Sequence edits in a minibinder against rat profilin-3

The target was profilin-3 from Rattus norvegicus: MGDWKGYISAVLRDQRIDDVAIVGHSDNRCVWASRPGGLLAAISPQEVGVLTGPDRHTFLQTGLSVAGRRCCVIRDYLLAEGDGVLDARTKGLDGRAICVGHTPRALLVLMGRRGVHGGILNKTVHDLIGGLREQCS

The starting binder had this sequence: MSEDEKIELEIRIEDFFAKVFELGDFEEALEETVRTWLEAERRGASDEDFEEFHRFLELYLRSEEEKERFREFLRRFRELYRRRRR

All structures and binding outcomes described here were predicted by computer, and none was measured.

For this binder, changing glutamate 10 to valine, glutamate 14 to aspartate, phenylalanine 17 to tyrosine and glutamate 22 to arginine was predicted to help binding slightly. Val10 gave up a salt bridge to target Arg89 and lay against target His117, while the shorter Asp14 kept its own bridge to Arg89. Tyr17 added a hydrogen bond to target Arg75, and Arg22 bonded to the backbone of target Leu60 and Val73. These bonds may have outweighed the lost bridge, although no edit was tested alone. The mutant became the running best.

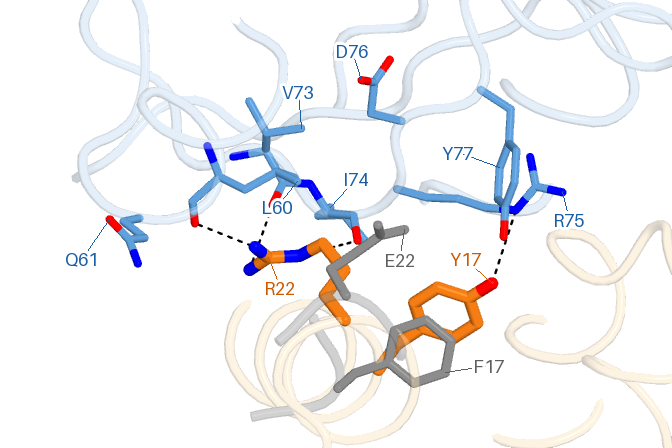
Glutamate 22 to arginine and phenylalanine 17 to tyrosine by target Leu60, Val73, Ile74 and Arg75, with old side chains gray, new ones orange and target residues blue. Each close-up shows one of several predicted models, with close polar atoms joined by dashes; the text follows the consensus of the predictions, so the two can differ.

The next mutant changed alanine 18 to tryptophan, arginine 22 to threonine and tyrosine 60 to alanine, and the outcome was a large decline in predicted binding. It could not be placed reliably on the target. Binder Tyr60 had rested against target Ile74, Arg75, Asp87, Gly118, Gly119 and Asn122, a surface that alanine is probably too small to cover. The edits at 18 and 22 may also have contributed.

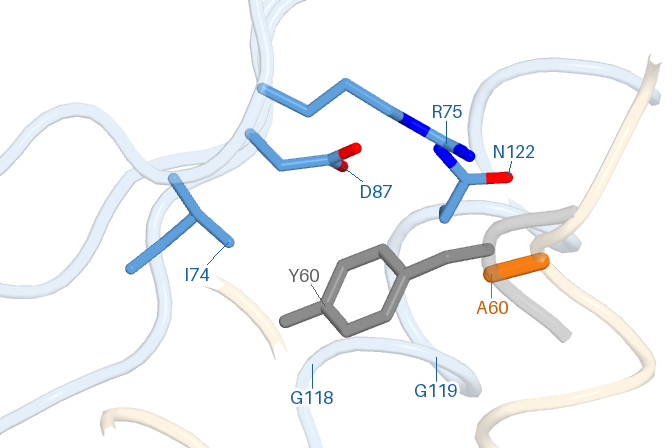
Tyrosine 60 to alanine by target Ile74, Arg75, Asp87, Gly118 and Gly119.

Introduced into the running best, valine 10 to tyrosine, isoleucine 11 to leucine and leucine 59 to glutamate produced a large loss in computed binding, with no dependable model of the complex. Val10 had touched target His117, Ile11 target Arg89, and Leu59 target Gly119 and Ile120. A charged glutamate against that last, nonpolar patch was one plausible cost.

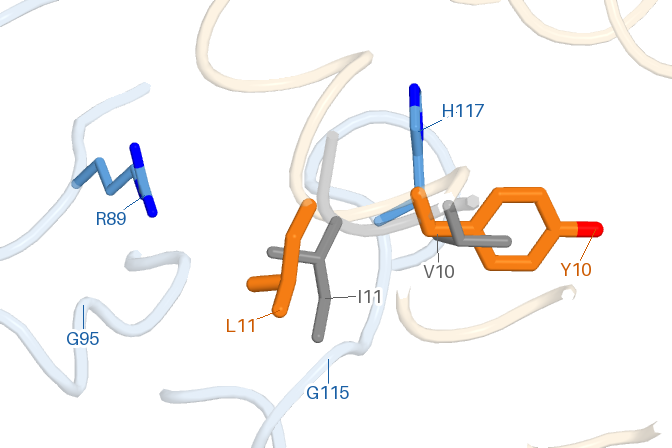
Isoleucine 11 to leucine and valine 10 to tyrosine by target Arg89 and His117, with the old binder overlaid on the new pose.

With phenylalanine 56 to histidine and arginine 62 to tyrosine present, the binder's hold on the target was expected to stay about the same. His56 remained against target His117 and Ile120 and added a hydrogen bond to His117. Tyr62 stayed by target His126 but exchanged target Arg75 for Asp83. Binder Tyr17 lost its hydrogen bond to Arg75, and binder Glu66 came near the like-charged Asp83, so gains and losses may have cancelled. The edits were not kept.

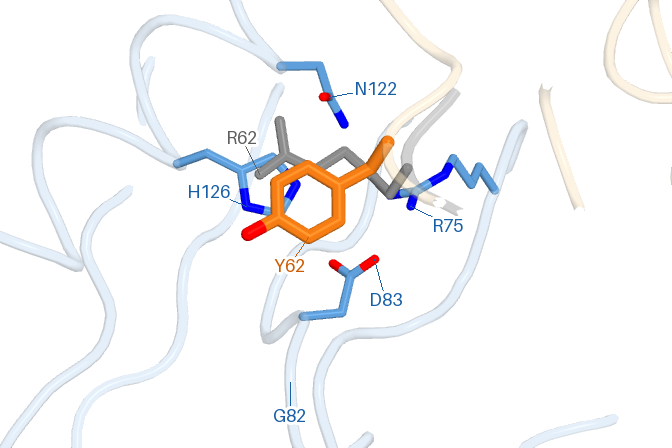
Arginine 62 to tyrosine by target Arg75, Asp83 and His126.

The mutant with alanine 18 to isoleucine, leucine 23 to tyrosine and phenylalanine 56 to serine had a higher predicted affinity than the running best. Ile18 offered target Ile74 a larger hydrophobic partner, while Tyr23 made no lasting contact. Ser56 lost touch with target Ile120 but formed a backbone hydrogen bond to target His117, which binder Ile13 now also reached. Removing the phenyl ring may have let the binder settle around that histidine. All three edits were carried forward.

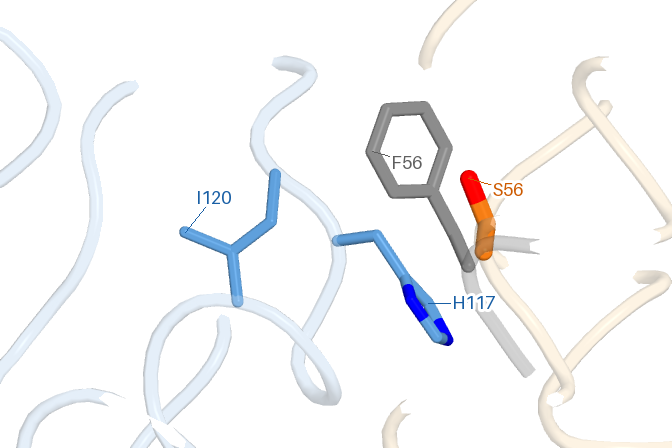
Phenylalanine 56 to serine by target His117 and Ile120.

Computationally, the binder carrying aspartate 14 to glutamate, tyrosine 17 to phenylalanine and serine 56 to leucine bound far less favorably than the running best. Glu14 kept the salt bridge to target Arg89 and even added a bond to the backbone of target Gly118. However, Phe17, lacking a hydroxyl, lost the hydrogen bond to target Arg75, and Leu56 lost the backbone bond to target His117. Renewed packing of position 56 against target Ile120 apparently did not compensate.

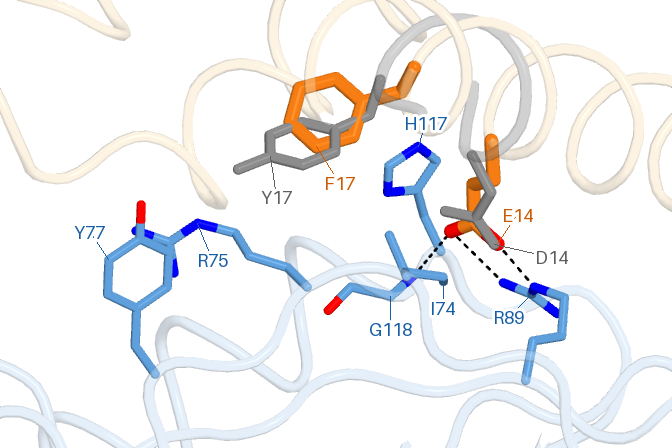
Aspartate 14 to glutamate and tyrosine 17 to phenylalanine by target Ile74, Arg75, Arg89 and Gly118.

Changing valine 10 to asparagine, aspartate 14 to methionine and tyrosine 60 to histidine greatly hindered predicted binding, and the binder's position became uncertain. Methionine could not reproduce the charge pairing of Asp14 with target Arg89. The smaller histidine ring probably also covered less of the surface around target Ile74 and Gly118 than Tyr60 had.

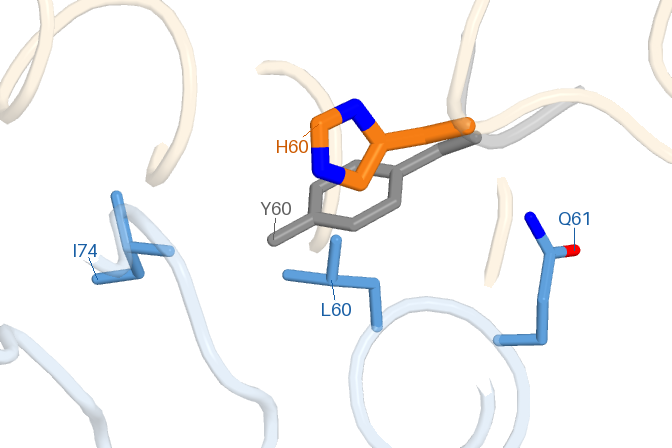
Tyrosine 60 to histidine by target Leu60, Gln61 and Ile74, with the old binder overlaid on the new pose.

Arginine 22 to tyrosine, threonine 33 to tyrosine, aspartate 47 to glutamate and serine 56 to glutamate were made together, and the computed outcome was a probable decline. Tyr22 still lay against target Leu60 but bonded to the target backbone at Asp76 instead of Leu60 and Val73. Glu56 touched target His117 and Ile120 without the serine's backbone bond. Positions 33 and 47 had no stable target contact, so any loss more likely arose at 22 or 56. The running best was retained.

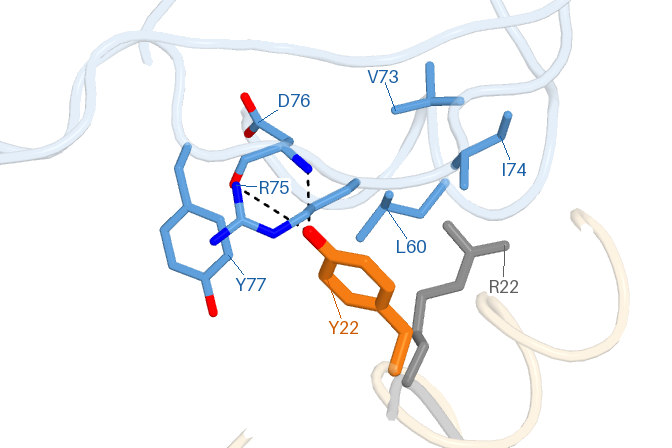
Arginine 22 to tyrosine by target Leu60, Val73, Arg75 and Asp76.

Introduced into the running best, glutamate 3 to glutamine and arginine 22 to aspartate produced a large predicted loss. Neutral Gln3 gave up a salt bridge to target Arg114. Asp22 only grazed target Ile74 and Arg75, and the bonds to the target backbone disappeared. A short acid cannot donate hydrogen bonds to backbone carbonyls as arginine can, which may explain part of the loss.

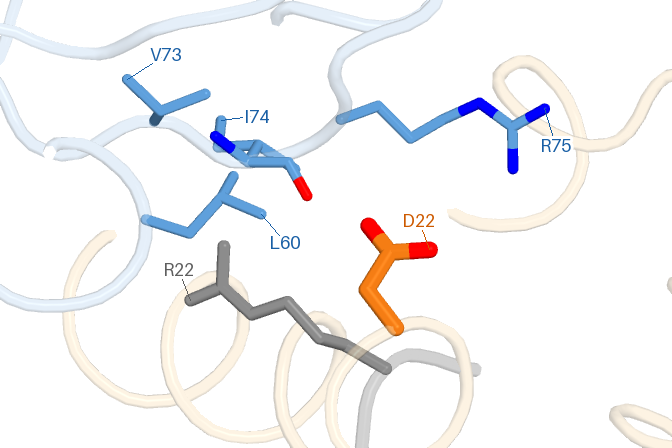
Arginine 22 to aspartate by target Leu60, Val73, Ile74 and Arg75.

With isoleucine 7 to tyrosine and aspartate 14 to isoleucine present, the binder's hold was predicted to loosen greatly, and no reliable complex emerged. Ile7 had only brushed the target loops around Leu93 and Arg114, whereas Asp14 had paired with target Arg89. Losing that acid was a likely cause, though the bulkier Tyr7 could not be excluded.

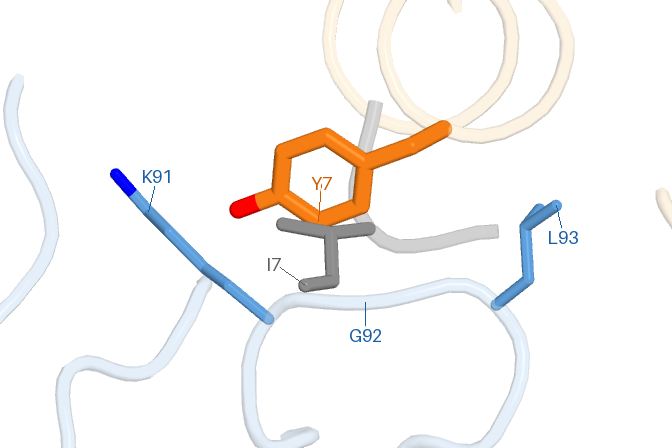
Isoleucine 7 to tyrosine by target Lys91, Gly92 and Leu93, with the old binder overlaid on the new pose.

The mutant with lysine 6 to arginine and aspartate 25 to arginine showed a higher modelled affinity than the running best. Arg6 settled against target Gly115, which the lysine had scarcely reached. Position 25, in a binder loop, had no consistent target contact before or after its charge was reversed. The contacts therefore explained little of the gain. Both edits were carried forward.

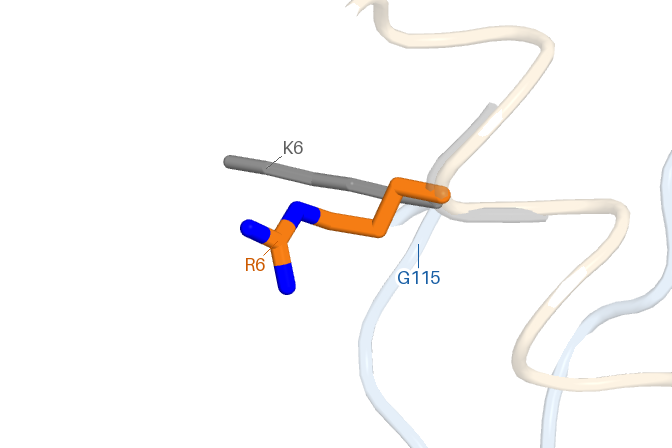
Lysine 6 to arginine by target Gly115.

Computationally, the binder carrying arginine 6 to lysine, isoleucine 13 to alanine and phenylalanine 50 to methionine bound far more favorably than the running best. The edited residues themselves gained nothing: Lys6 left target Gly115, Ala13 only grazed target His117, and Met50 stayed off the interface. Elsewhere, binder Ser56 gained a hydrogen bond to the backbone of target Gly119, and binder Arg62 a salt bridge to target Asp83. The benefit may thus have been indirect, through a small change in how the helices sat. This mutant became the running best.

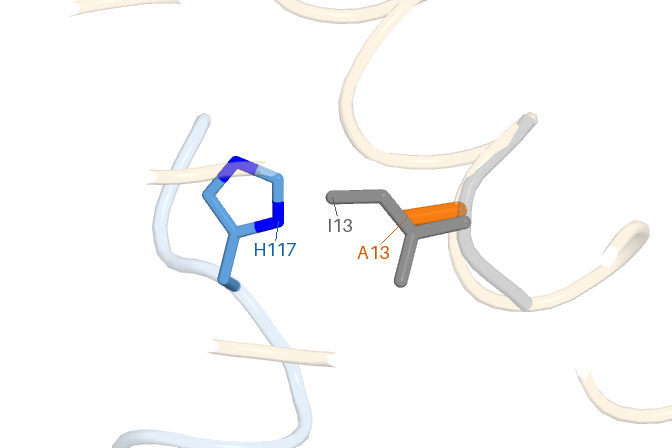
Isoleucine 13 to alanine by target His117.

For this binder, valine 10 to glutamate, aspartate 14 to glutamate, phenylalanine 53 to tyrosine and serine 56 to glutamate strongly hindered predicted binding. Glu10 and Glu14 both formed salt bridges to target Arg89, so extra charge pairing there was not sufficient. Glu10 lacked the valine's contact with target Gly115, Glu56 lost the bond to target Gly119, and Tyr53 made no regular contact. Crowding acidic side chains together may have added a penalty.

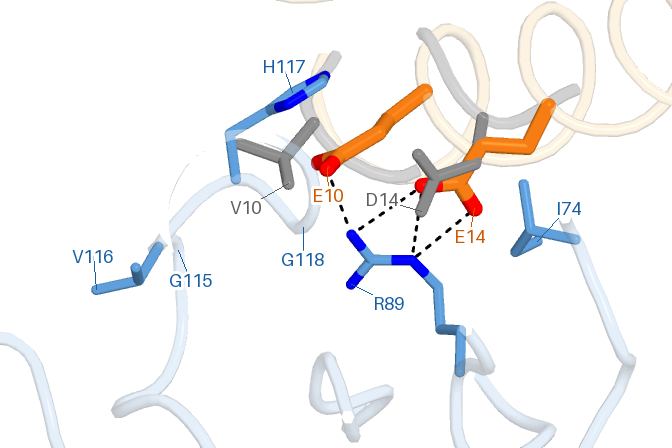
Valine 10 to glutamate and aspartate 14 to glutamate by target Ile74, Arg89 and His117.

Another mutant changed valine 10 to threonine, tyrosine 17 to aspartate, glutamate 52 to histidine and serine 56 to glutamine. The outcome was a steep decline in computed binding, without a trustworthy pose. Aspartate removed the ring that had covered target Ile74 and Arg75, and glutamine may have been too long to bond to target Gly119 as serine had.

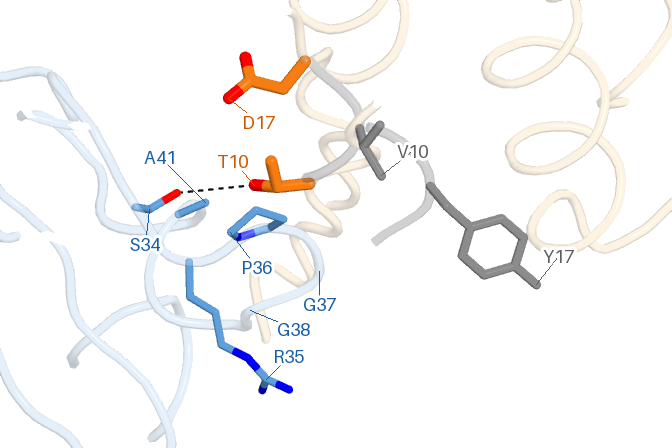
Valine 10 to threonine and tyrosine 17 to aspartate by target Ser34, Arg35 and Pro36, with the old binder overlaid on the new pose.

Introduced together, aspartate 14 to tyrosine, arginine 22 to tyrosine, tyrosine 23 to glutamine and tyrosine 60 to glutamine produced a large loss in predicted binding and left the complex poorly defined. Tyr23 had by then acquired a hydrogen bond to target Gln61. The other edits removed the acid facing target Arg89, the arginine bonded to the target backbone and the broadly packed ring at 60, so no single cause could be assigned.

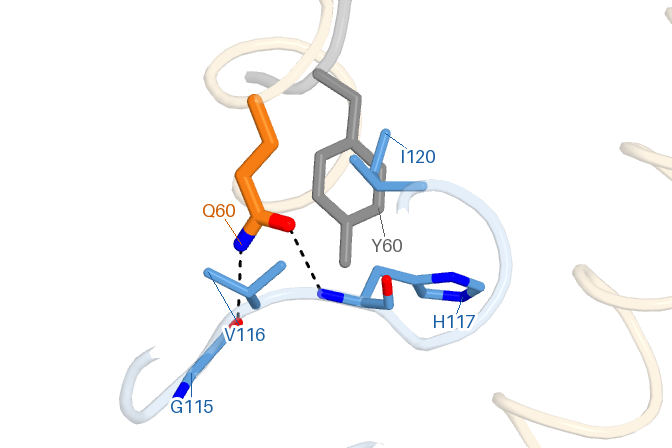
Tyrosine 60 to glutamine by target Gly115, His117 and Ile120, with the old binder overlaid on the new pose.

When valine 10 to tyrosine, isoleucine 11 to leucine and arginine 22 to phenylalanine were present, the modelled hold loosened sharply. Tyr10 kept target His117 but lost Gly115, and Leu11 stayed against target Arg89. Phe22 lay on target Leu60 and Arg75, but its ring could not supply the hydrogen bonds to the backbone of target Leu60, Val73 and Ile74. Packing alone seemed a poor substitute, although binder Ser56 also lost its bond to target Gly119.

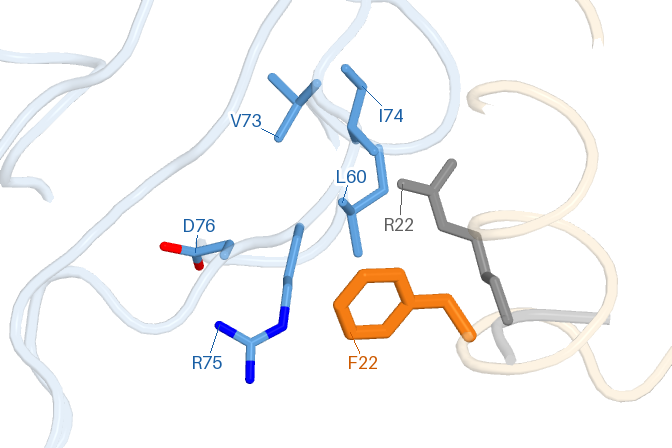
Arginine 22 to phenylalanine by target Leu60, Val73, Ile74 and Arg75.

For the mutant with arginine 22 to methionine and arginine 62 to histidine, predicted affinity was far lower than that of the running best. Met22, long but nonpolar, made no backbone bonds and hardly met the target. His62 exchanged the salt bridge to target Asp83 for hydrogen bonds to target Asn122 and His126. The binder shifted, and its Asp14 and Tyr17 came off target Ile74, suggesting that one or both arginines had helped to position it.

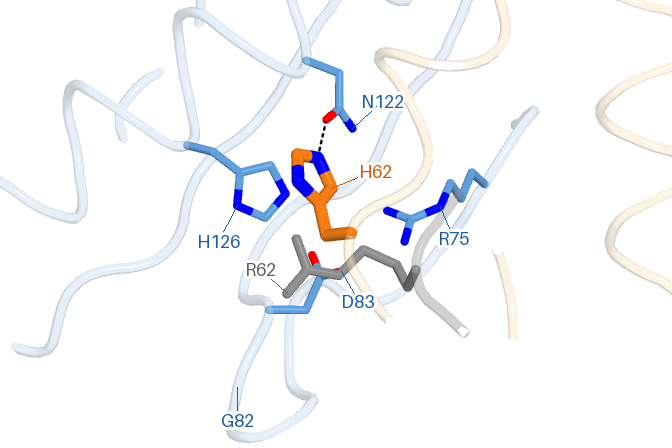
Arginine 62 to histidine by target Asp83, Asn122 and His126.

Computationally, the binder carrying isoleucine 7 to glutamate, tyrosine 60 to serine and glutamate 66 to valine bound much less favorably than the running best, and its placement was unresolved. Ile7 had leaned on target Arg114, and Glu66 had only skimmed target Tyr77. Loss of the extensive packing of binder Tyr60 was the likeliest cause, in line with the other mutants that replaced it.

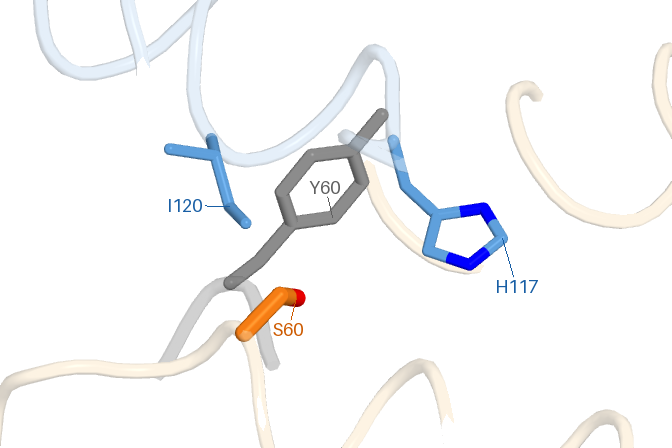
Tyrosine 60 to serine by target His117 and Ile120, with the old binder overlaid on the new pose.

The best design overall was the mutant that introduced Ala13 and Met50 and restored Lys6. It also inherited Val10, Asp14, Tyr17, Ile18, Arg22, Tyr23, Arg25 and Ser56. Its interface was modelled with confidence, and it was predicted to bind far better than the starting binder. Its sequence was: MSEDEKIELVIRADDFYIKVFRYGRFEEALEETVRTWLEAERRGASDEDMEEFHRSLELYLRSEEEKERFREFLRRFRELYRRRRR

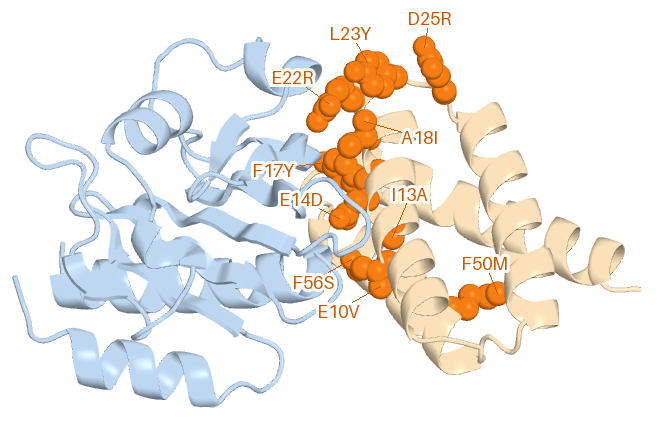
The final complex, with the target pale blue, the binder pale orange and side chains that differ from the start as orange spheres.

Because edits always came in groups, the preferences of single positions remained inferences. On the binder's first helix, the predictions favored a compact nonpolar valine at 10 against target Gly115 and His117, a short acid at 14 paired with target Arg89, and tyrosine at 17 with isoleucine at 18 over target Ile74. At 22 they favored arginine, a long hydrogen-bond donor able to reach the target backbone. Further along the binder, they favored a small polar serine at 56 by target His117 and Gly119, leucine at 59 on target Ile120, a large aromatic tyrosine at 60, and arginine at 62 near target Asp83.

The changes to avoid, on these predictions, were replacing binder Tyr60 with a smaller residue, lengthening or neutralizing Asp14, removing the hydroxyl or ring of Tyr17, exchanging Arg22 for an acidic, aromatic or nonpolar side chain, and placing glutamate at 10, 56 or 59.